# A nanobody against a colicin D immunity domain protein

The surface we are looking at is a helical patch with exposed phenylalanines, bordered by acidic side chains and a loop carrying an arginine. It belongs to a colicin D immunity protein domain-containing protein from Mycobacteriales. Every structure and binding effect here is computed, not measured.

The target sequence: MMADGRADVSRMLAVYEPLLRAFVSGELSADNFEAAYLAKFKQDRSQVPGPEFEVLDGLFADVDDYVADAVLRERAGGLDAEQLRDRARAAYTRLYESRPGPGRV

The starting nanobody: DVQLQASGGGSVQAGGSLRLSCVASQNVFSLFRMGWYRQVPGSQRERVALIQDDRIFYAGSVEGRFTISRDNAKNSIYLQMNNLKPEDSAVYYCRAYFDHFYWGQGTQVTVSS

Co-folded model of the target and the binder:
Amino acid sequence: MMADGRADVSRMLAVYEPLLRAFVSGELSADNFEAAYLAKFKQDRSQVPGPEFEVLDGLFADVDDYVADAVLRERAGGLDAEQLRDRARAAYTRLYESRPGPGRV
Amino acid sequence: DVQLQASGGGSVQAGGSLRLSCVASQNVFSLFRMGWYRQVPGSQRERVALIQDDRIFYAGSVEGRFTISRDNAKNSIYLQMNNLKPEDSAVYYCRAYFDHFYWGQGTQVTVSS
């Protein structure tokens, strides 16, 4: 008796796609991505349980682990900007079935 | 800083019940999310139950058997675990997000067949 769960998942995923794409592409800095992702995740009312949510939730935890300051990161651990981008790229690939680009590069 | 104190673990036979408690140093309504995780030695911690705002999520392996709840007067969240199975044996942790993630200390749950 579940409602159209595929549509609900599609709506949830659409909320995040532009933000992840902009970060993965290099358009956003890690600091700007951190601020935007935390805000979006906390305010998102479209979240539904399932494997897709688990990917978004894992990325939320990765964003929480991001430490911009290299000295603090060396002492306390955490992700640097490129590690965070790698995590976001993995999430993007998994959620949006990353389409290979047209082959420009 | 958020301080979390988990308790209520113990030994029980399969089919039994336990209730875990987690007391937070802050009003739990001020926290964005709280949840329960469990870990078997040698494995990663897995999320068992989550309250995020007014929404509740469960791992599929415990849905229908476990219930997460909160009590504002006692500044606590609970995990009611019914129909326990040997595979539920683990160290259980509570976790909260306020300005970042905080963990409580673990409480051992042991379910014998």
């Amino acid at each position: 008796m579940m409602a159209d769960g595929r549509a609900d998942v599609s709506r949830m995923l659409a909320v995040y796609e532009p933000l992840l794409r902009a970060f993965v592409s290099g358009e956003l800095s890690a600091d700007n991505f951190e601020a935007a992702y935390l805000a979006k995740f906390k305010q998102d009312r479209s979240q539904v349980p399932g494997p897709e949510f688990e990917v978004l939730d894992g990325l939320f935890a990765d964003v929480d682990d991001y430490v911009a300051d290299a000295v603090l990161r060396e002492r306390a651990g955490g992700l640097d900007a490129e590690q965070l981008r790698d995590r976001a790229r993995a999430a993007y690939t998994r959620l949006y079935e990353s389409r290979p680009g047209p082959g420009r590069v | 800083d958020v301080q979390l104190q988990a308790s209520g673990g113990g030994s029980v036979q399969a089919g039994g019940s336990l209730r875990l408690s987690c007391v937070a140093s802050q009003n739990v309504f001020s926290l964005f999310r709280m949840g329960w995780y469990r870990q078997v030695p040698g494995s990663q911690r897995e999320r068992v139950a989550l309250i995020q705002d007014d929404r509740i999520f469960y791992a599929g392996s415990v849905e229908g058997r476990f219930t997460i709840s909160r009590d504002n007067a006692k500044n606590s969240i609970y995990l009611q675990m019914n129909n326990l199975k040997p595979e539920d044996s683990a160290v259980y942790y509570c976790r909260a997000y306020f300005d970042h993630f905080y963990w409580g200390q673990g409480t051992q749950v042991t379910v014998s067949s």

Numbering runs sequentially along each chain, without an antibody scheme. Substitutions are always in the binder, and each mutant is built on and compared with the reference, our best design so far.

## The aromatic patch and its rim

The Arg33Asn, Arg55Ser mutant shows improved predicted binding. In CDR1, position 33 trades a salt bridge with target Asp57 for a hydrogen bond, still resting on target Phe60. In CDR2, position 55 loses its hydrogen bond to the target's Asp44 backbone, but also removes a positive charge from beside target Arg45. Binder Gln52 gains packing on target Phe41. We cannot divide the credit, and both substitutions enter the reference.

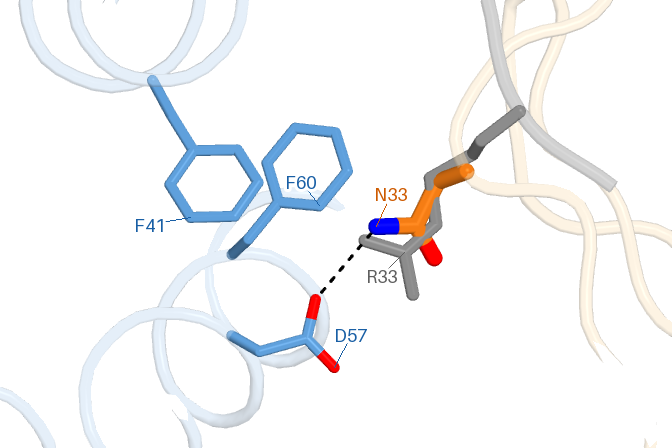
Arg33Asn near target Phe41, Asp57 and Phe60, with the old side chain gray, the new one orange and target residues blue. These views use one predicted model apiece and draw its polar contacts as dashes; a bond that most other predictions lack is treated as absent in the text.

For Gln52Met with Tyr97Val, the computed verdict is strongly detrimental. The model finds no reliable placement, so we can only discuss the old contacts. Methionine cannot reproduce Gln52's hydrogen bond to target Gln47, and valine may be too short to span target Lys42, Phe60 and Asp64 as CDR3's Tyr97 does.

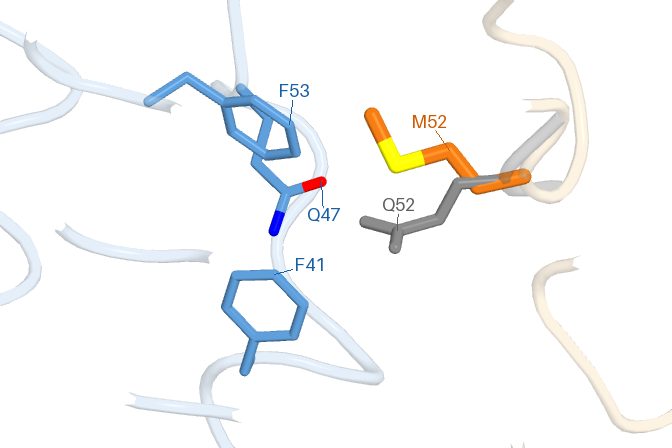
Gln52Met, overlaid on the earlier design's pose, near target Phe41, Gln47 and Phe53.

With Tyr97Leu and Asp99Arg, the nanobody is predicted to bind far more loosely. Its position is again uncertain. Binder Asp99 only grazes target Asp64, so the lost tyrosine ring is a natural suspect, although the charge reversal may also matter.

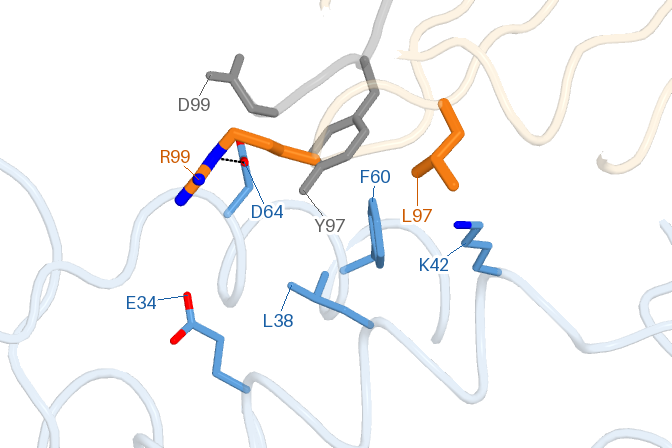
Tyr97Leu and Asp99Arg, with target Leu38, Lys42, Phe60 and Asp64.

Phe32Trp with Leu50Phe likely makes a much poorer binder. Binder Phe32 lies against target Phe41, Lys42 and Phe60, and Leu50 against target Phe53. Both side chains grow, perhaps crowding a snug fit, but there is no dependable pose to check.

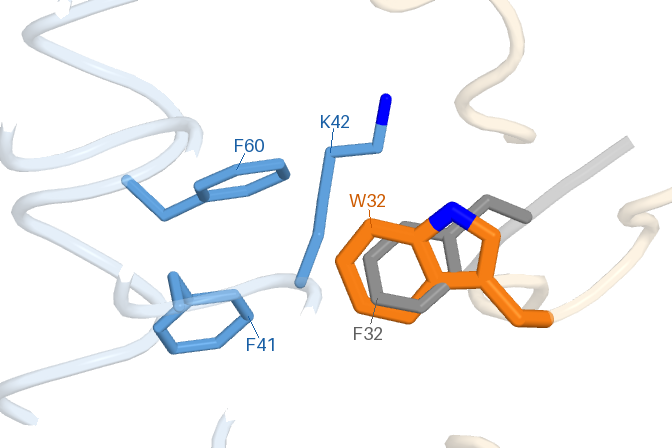
Phe32Trp beside target Phe41, Lys42 and Phe60.

## The Arg45 loop and neighboring helices

Predicted affinity improves with Asp53Asn and Ser55Arg. Binder Asp53, initially salt-bridged to target Arg45, hardly reaches it in this reference. Asn53 packs against and hydrogen-bonds to that arginine, and also bonds to the target backbone at Lys42 and Asp44. An amide both donates and accepts hydrogen bonds, which may suit this loop. Restored Arg55 bonds to the target's Gln47 backbone, where serine had no lasting contact, and binder Phe57 gains packing on Gln47. We keep both substitutions.

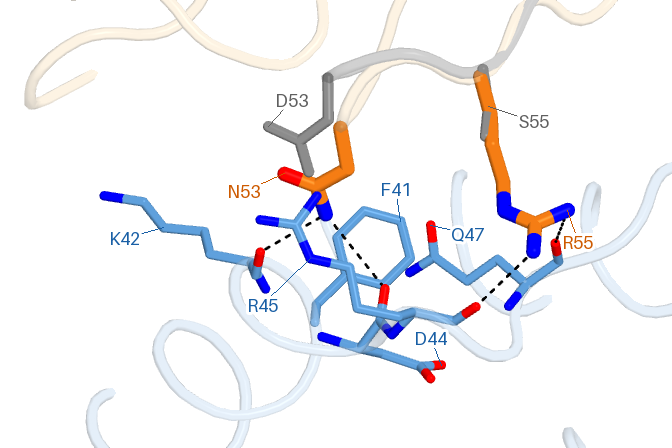
Asp53Asn and Ser55Arg, with target Lys42, Asp44, Arg45 and Gln47.

The Gln52Leu, Tyr97Phe mutant shows sharply reduced predicted binding. Leucine removes the amide that bonds to target Gln47, while phenylalanine removes the hydroxyl from a ring lying on target Phe60 and Asp64. Without a trustworthy pose, we cannot say which matters.

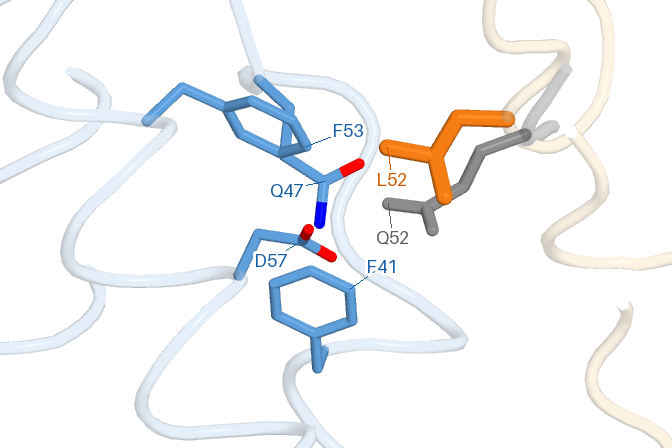
Gln52Leu near target Phe41, Gln47, Phe53 and Asp57.

Phe57Asn with Phe101Tyr is judged very harmful to modelled binding. No convincing complex emerges. Binder Phe57 covers target Gln47, Val48, Pro49 and Phe53, a largely nonpolar stretch that probably suits asparagine poorly. Binder Phe101 sits on target Phe60, Ala61 and Asp64, where an added hydroxyl might not fit.

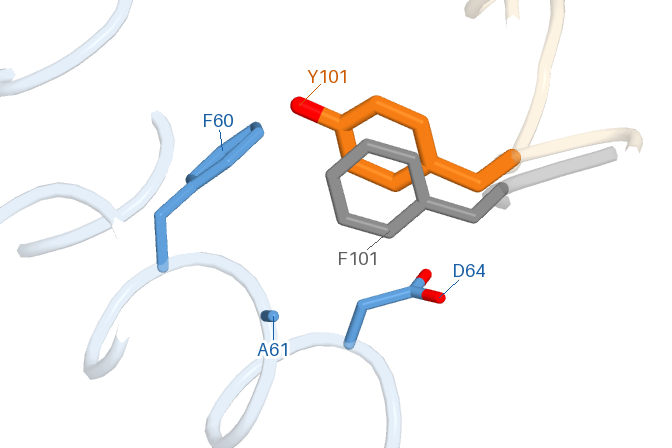
Phe101Tyr, overlaid on the earlier design's pose, near target Phe60, Ala61 and Asp64.

As for Asn33Tyr with Arg55Asp, we expect much looser binding. Tyr33 keeps the hydrogen bond to target Asp57 and packs on target Phe41, Asp57 and Phe60. But Asp55 loses the backbone bond to target Gln47, and binder Asn53 loses its bonds to target Asp44 and Arg45. The damage appears to lie along the loop.

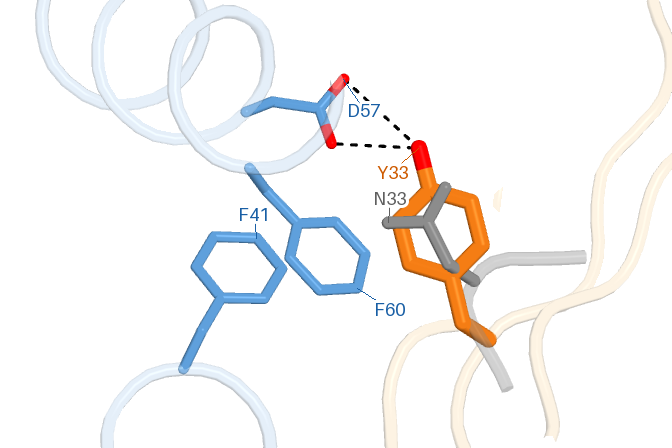
Asn33Tyr against target Phe41, Asp57 and Phe60.

Phe32Pro with Asn53Ser is probably a far weaker binder than the reference. The model cannot settle on a pose. Proline removes the ring from target Phe41 and Phe60 and constrains CDR1, while serine may be too short for asparagine's bonds to the target loop.

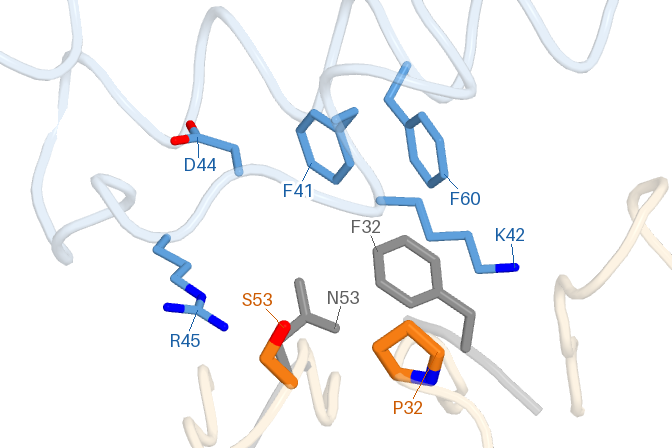
Phe32Pro and Asn53Ser, with target Phe41, Lys42, Asp44, Arg45 and Phe60.

Computed affinity is greatly improved by Asn33Tyr with Gln52Leu. Tyr33 again adds packing on target Phe41 and Asp57 while keeping its hydrogen bond. Leu52 gives up target Phe41 and the bond to Gln47, and packs on target Gln47 and Phe53 instead. Binder Arg55 now lies along target Arg45 despite their like charges, and takes over the Asp44 backbone bond from binder Asn53.

This becomes the reference. Notice that each substitution has already appeared in a losing mutant. Either their partners, Arg55Asp and Tyr97Phe, did the harm, or these two need each other.

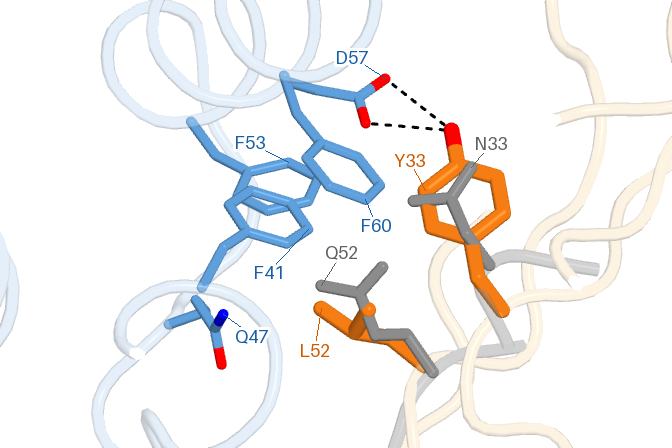
Asn33Tyr and Gln52Leu, with target Phe41, Gln47, Phe53, Asp57 and Phe60.

## CDR3 and CDR2 contacts

The Arg95Thr, Tyr97Gln mutant shows greatly reduced predicted binding. Position 95 loses only a glancing contact with target Ala61. Gln97 keeps target Phe60 and hydrogen-bonds to Asp64, but no longer covers target Leu38, and binder His100 loses its hold on Asp64. Binder Arg47 gains packing on target Phe53, yet the new contacts apparently do not compensate.

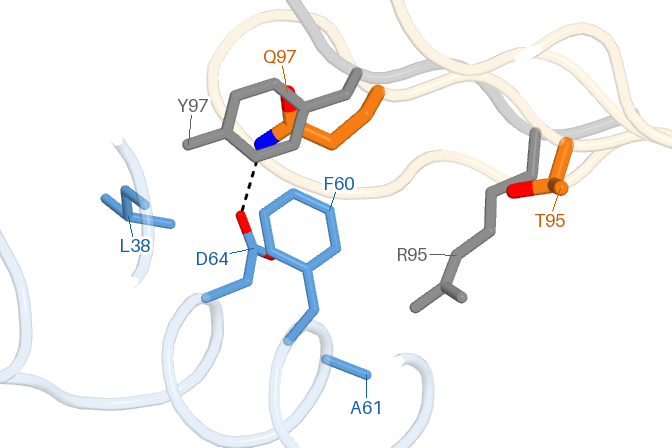
Tyr97Gln and Arg95Thr, with target Leu38, Phe60, Ala61 and Asp64.

On Arg55Glu with Phe57Ser, the predicted verdict is severely detrimental. Glutamate might seem a good partner for target Arg45, but it makes no stable contact, and the arginine's backbone bonds to target Asp44, Arg45 and Gln47 vanish. Ser57 retains only target Pro49, and binder Tyr97 slips off target Leu38.

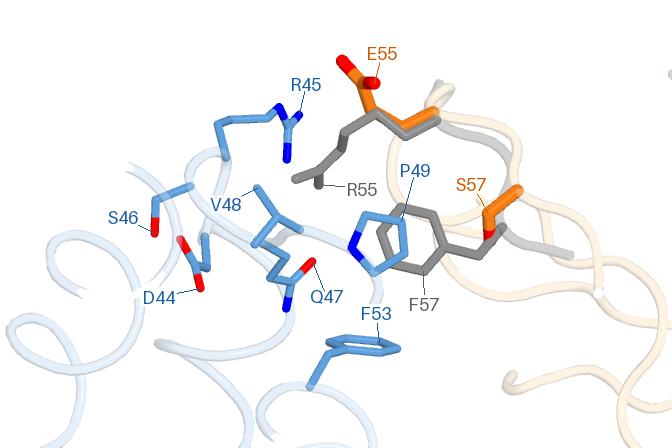
Arg55Glu and Phe57Ser along the target's Asp44 to Pro49 loop and Phe53.

With Asn53Glu and Phe101Met, modelled binding is much looser. Glu53 does form a salt bridge with target Arg45, but loses the Lys42 backbone bond, while binder Arg55 and Phe57 shed some loop contacts. Met101 keeps target Phe60 and its own backbone bond to Asp64, but stops packing on Ala61 and Asp64. Binder Tyr97 picks up target Lys42, seemingly too little in return.

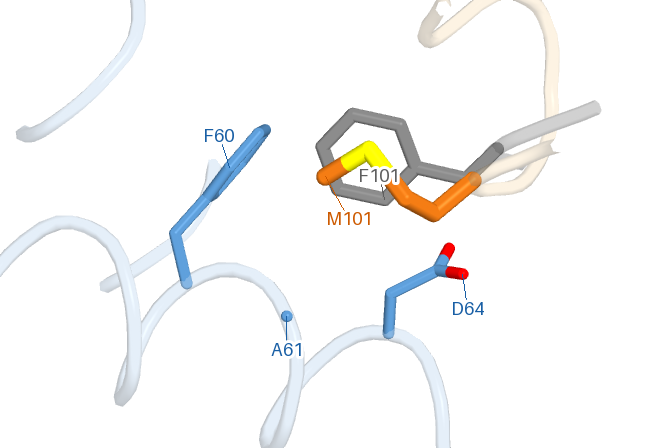
Phe101Met near target Phe60, Ala61 and Asp64.

## Around the target's phenylalanines

Tyr33Trp with Tyr97Arg likely gives a far poorer binder. No credible pose results. Tryptophan is bulkier and lacks tyrosine's hydroxyl near target Asp57, and arginine may be ill suited to covering target Leu38 and Phe60.

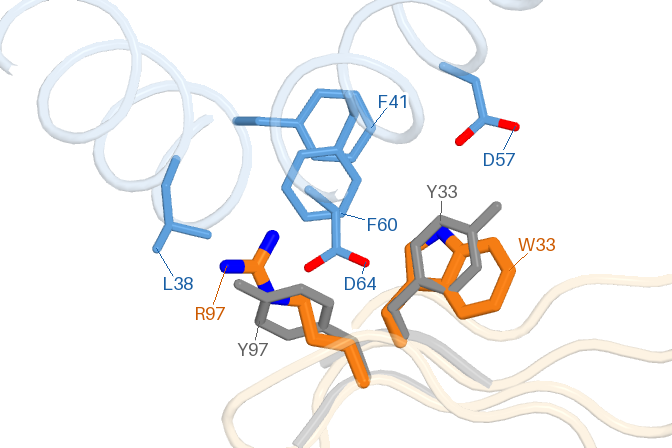
Tyr33Trp and Tyr97Arg, overlaid on the earlier design's pose, with target Leu38, Phe41, Asp57, Phe60 and Asp64.

Expected affinity is badly compromised by Tyr33Val with Asn53Asp. The placement is uncertain, but valine has neither a ring nor a polar group for target Asp57, and aspartate's side chain cannot donate a hydrogen bond to the target's Lys42 backbone.

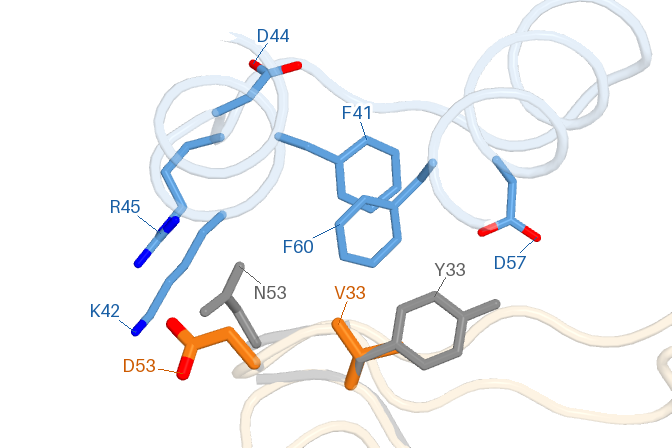
Tyr33Val and Asn53Asp, overlaid on the earlier design's pose, with target Phe41, Lys42, Arg45, Asp57 and Phe60.

The Leu52Phe, Phe57Leu mutant shows much weaker predicted binding. Phe52 adds contact with target Phe41, but Leu57 lets go of target Gln47 and Val48. Binder Asn53 and Arg55 also lose backbone bonds to the target, suggesting that swapping ring and leucine unsettles CDR2.

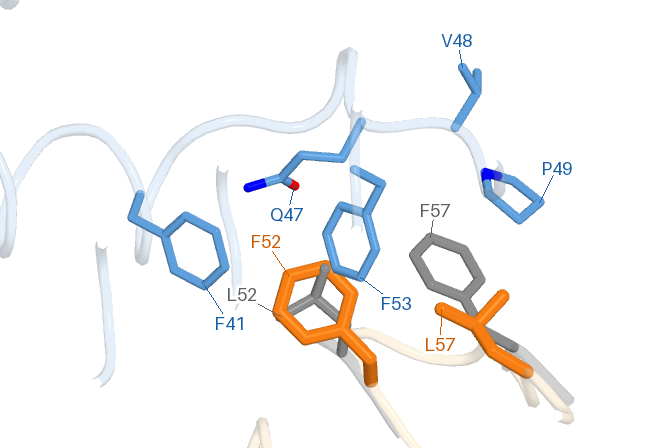
Leu52Phe and Phe57Leu, with target Phe41, Gln47, Val48, Pro49 and Phe53.

## What this surface wants

Our best design is the Asn33Tyr, Gln52Leu mutant, which differs from the start by Arg33Tyr, Gln52Leu and Asp53Asn. It is predicted to bind far better, with a confidently modelled interface.

Its sequence: DVQLQASGGGSVQAGGSLRLSCVASQNVFSLFYMGWYRQVPGSQRERVALILNDRIFYAGSVEGRFTISRDNAKNSIYLQMNNLKPEDSAVYYCRAYFDHFYWGQGTQVTVSS

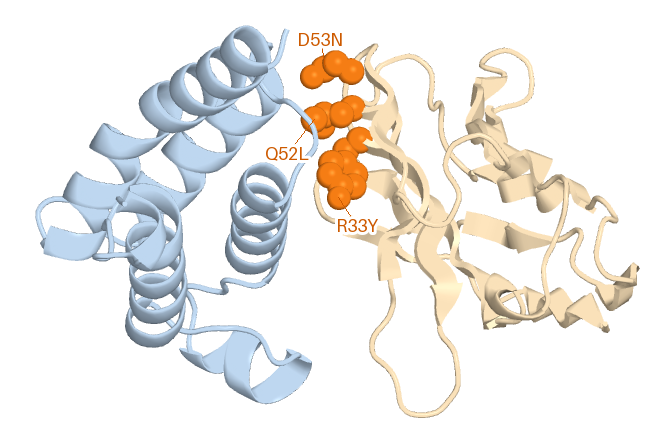
The whole complex, with the target pale blue, the binder pale orange and side chains that differ from the start as orange spheres.

Because substitutions come in pairs, preferences at single positions remain inferences. The predictions favor rings around target Phe60: binder Phe32, Tyr33, Tyr97 and Phe101, with Tyr33 also hydrogen-bonding to target Asp57. They favor binder Leu50, Leu52 and Phe57 over target Phe53, and hydrogen-bond donors, binder Asn53 and Arg55, along the target loop's backbone. At the acidic rim, binder Arg47 keeps its salt bridges with target Glu54 and Asp57, and His100 bonds to target Asp64, though neither is substituted here.

The predictions argue against replacing binder Phe32, Phe57, Tyr97 or Phe101, even with similar residues, and against acids at binder positions 53 and 55. On this surface, packing and backbone hydrogen bonds appear to count for more than matching the charge of target Arg45.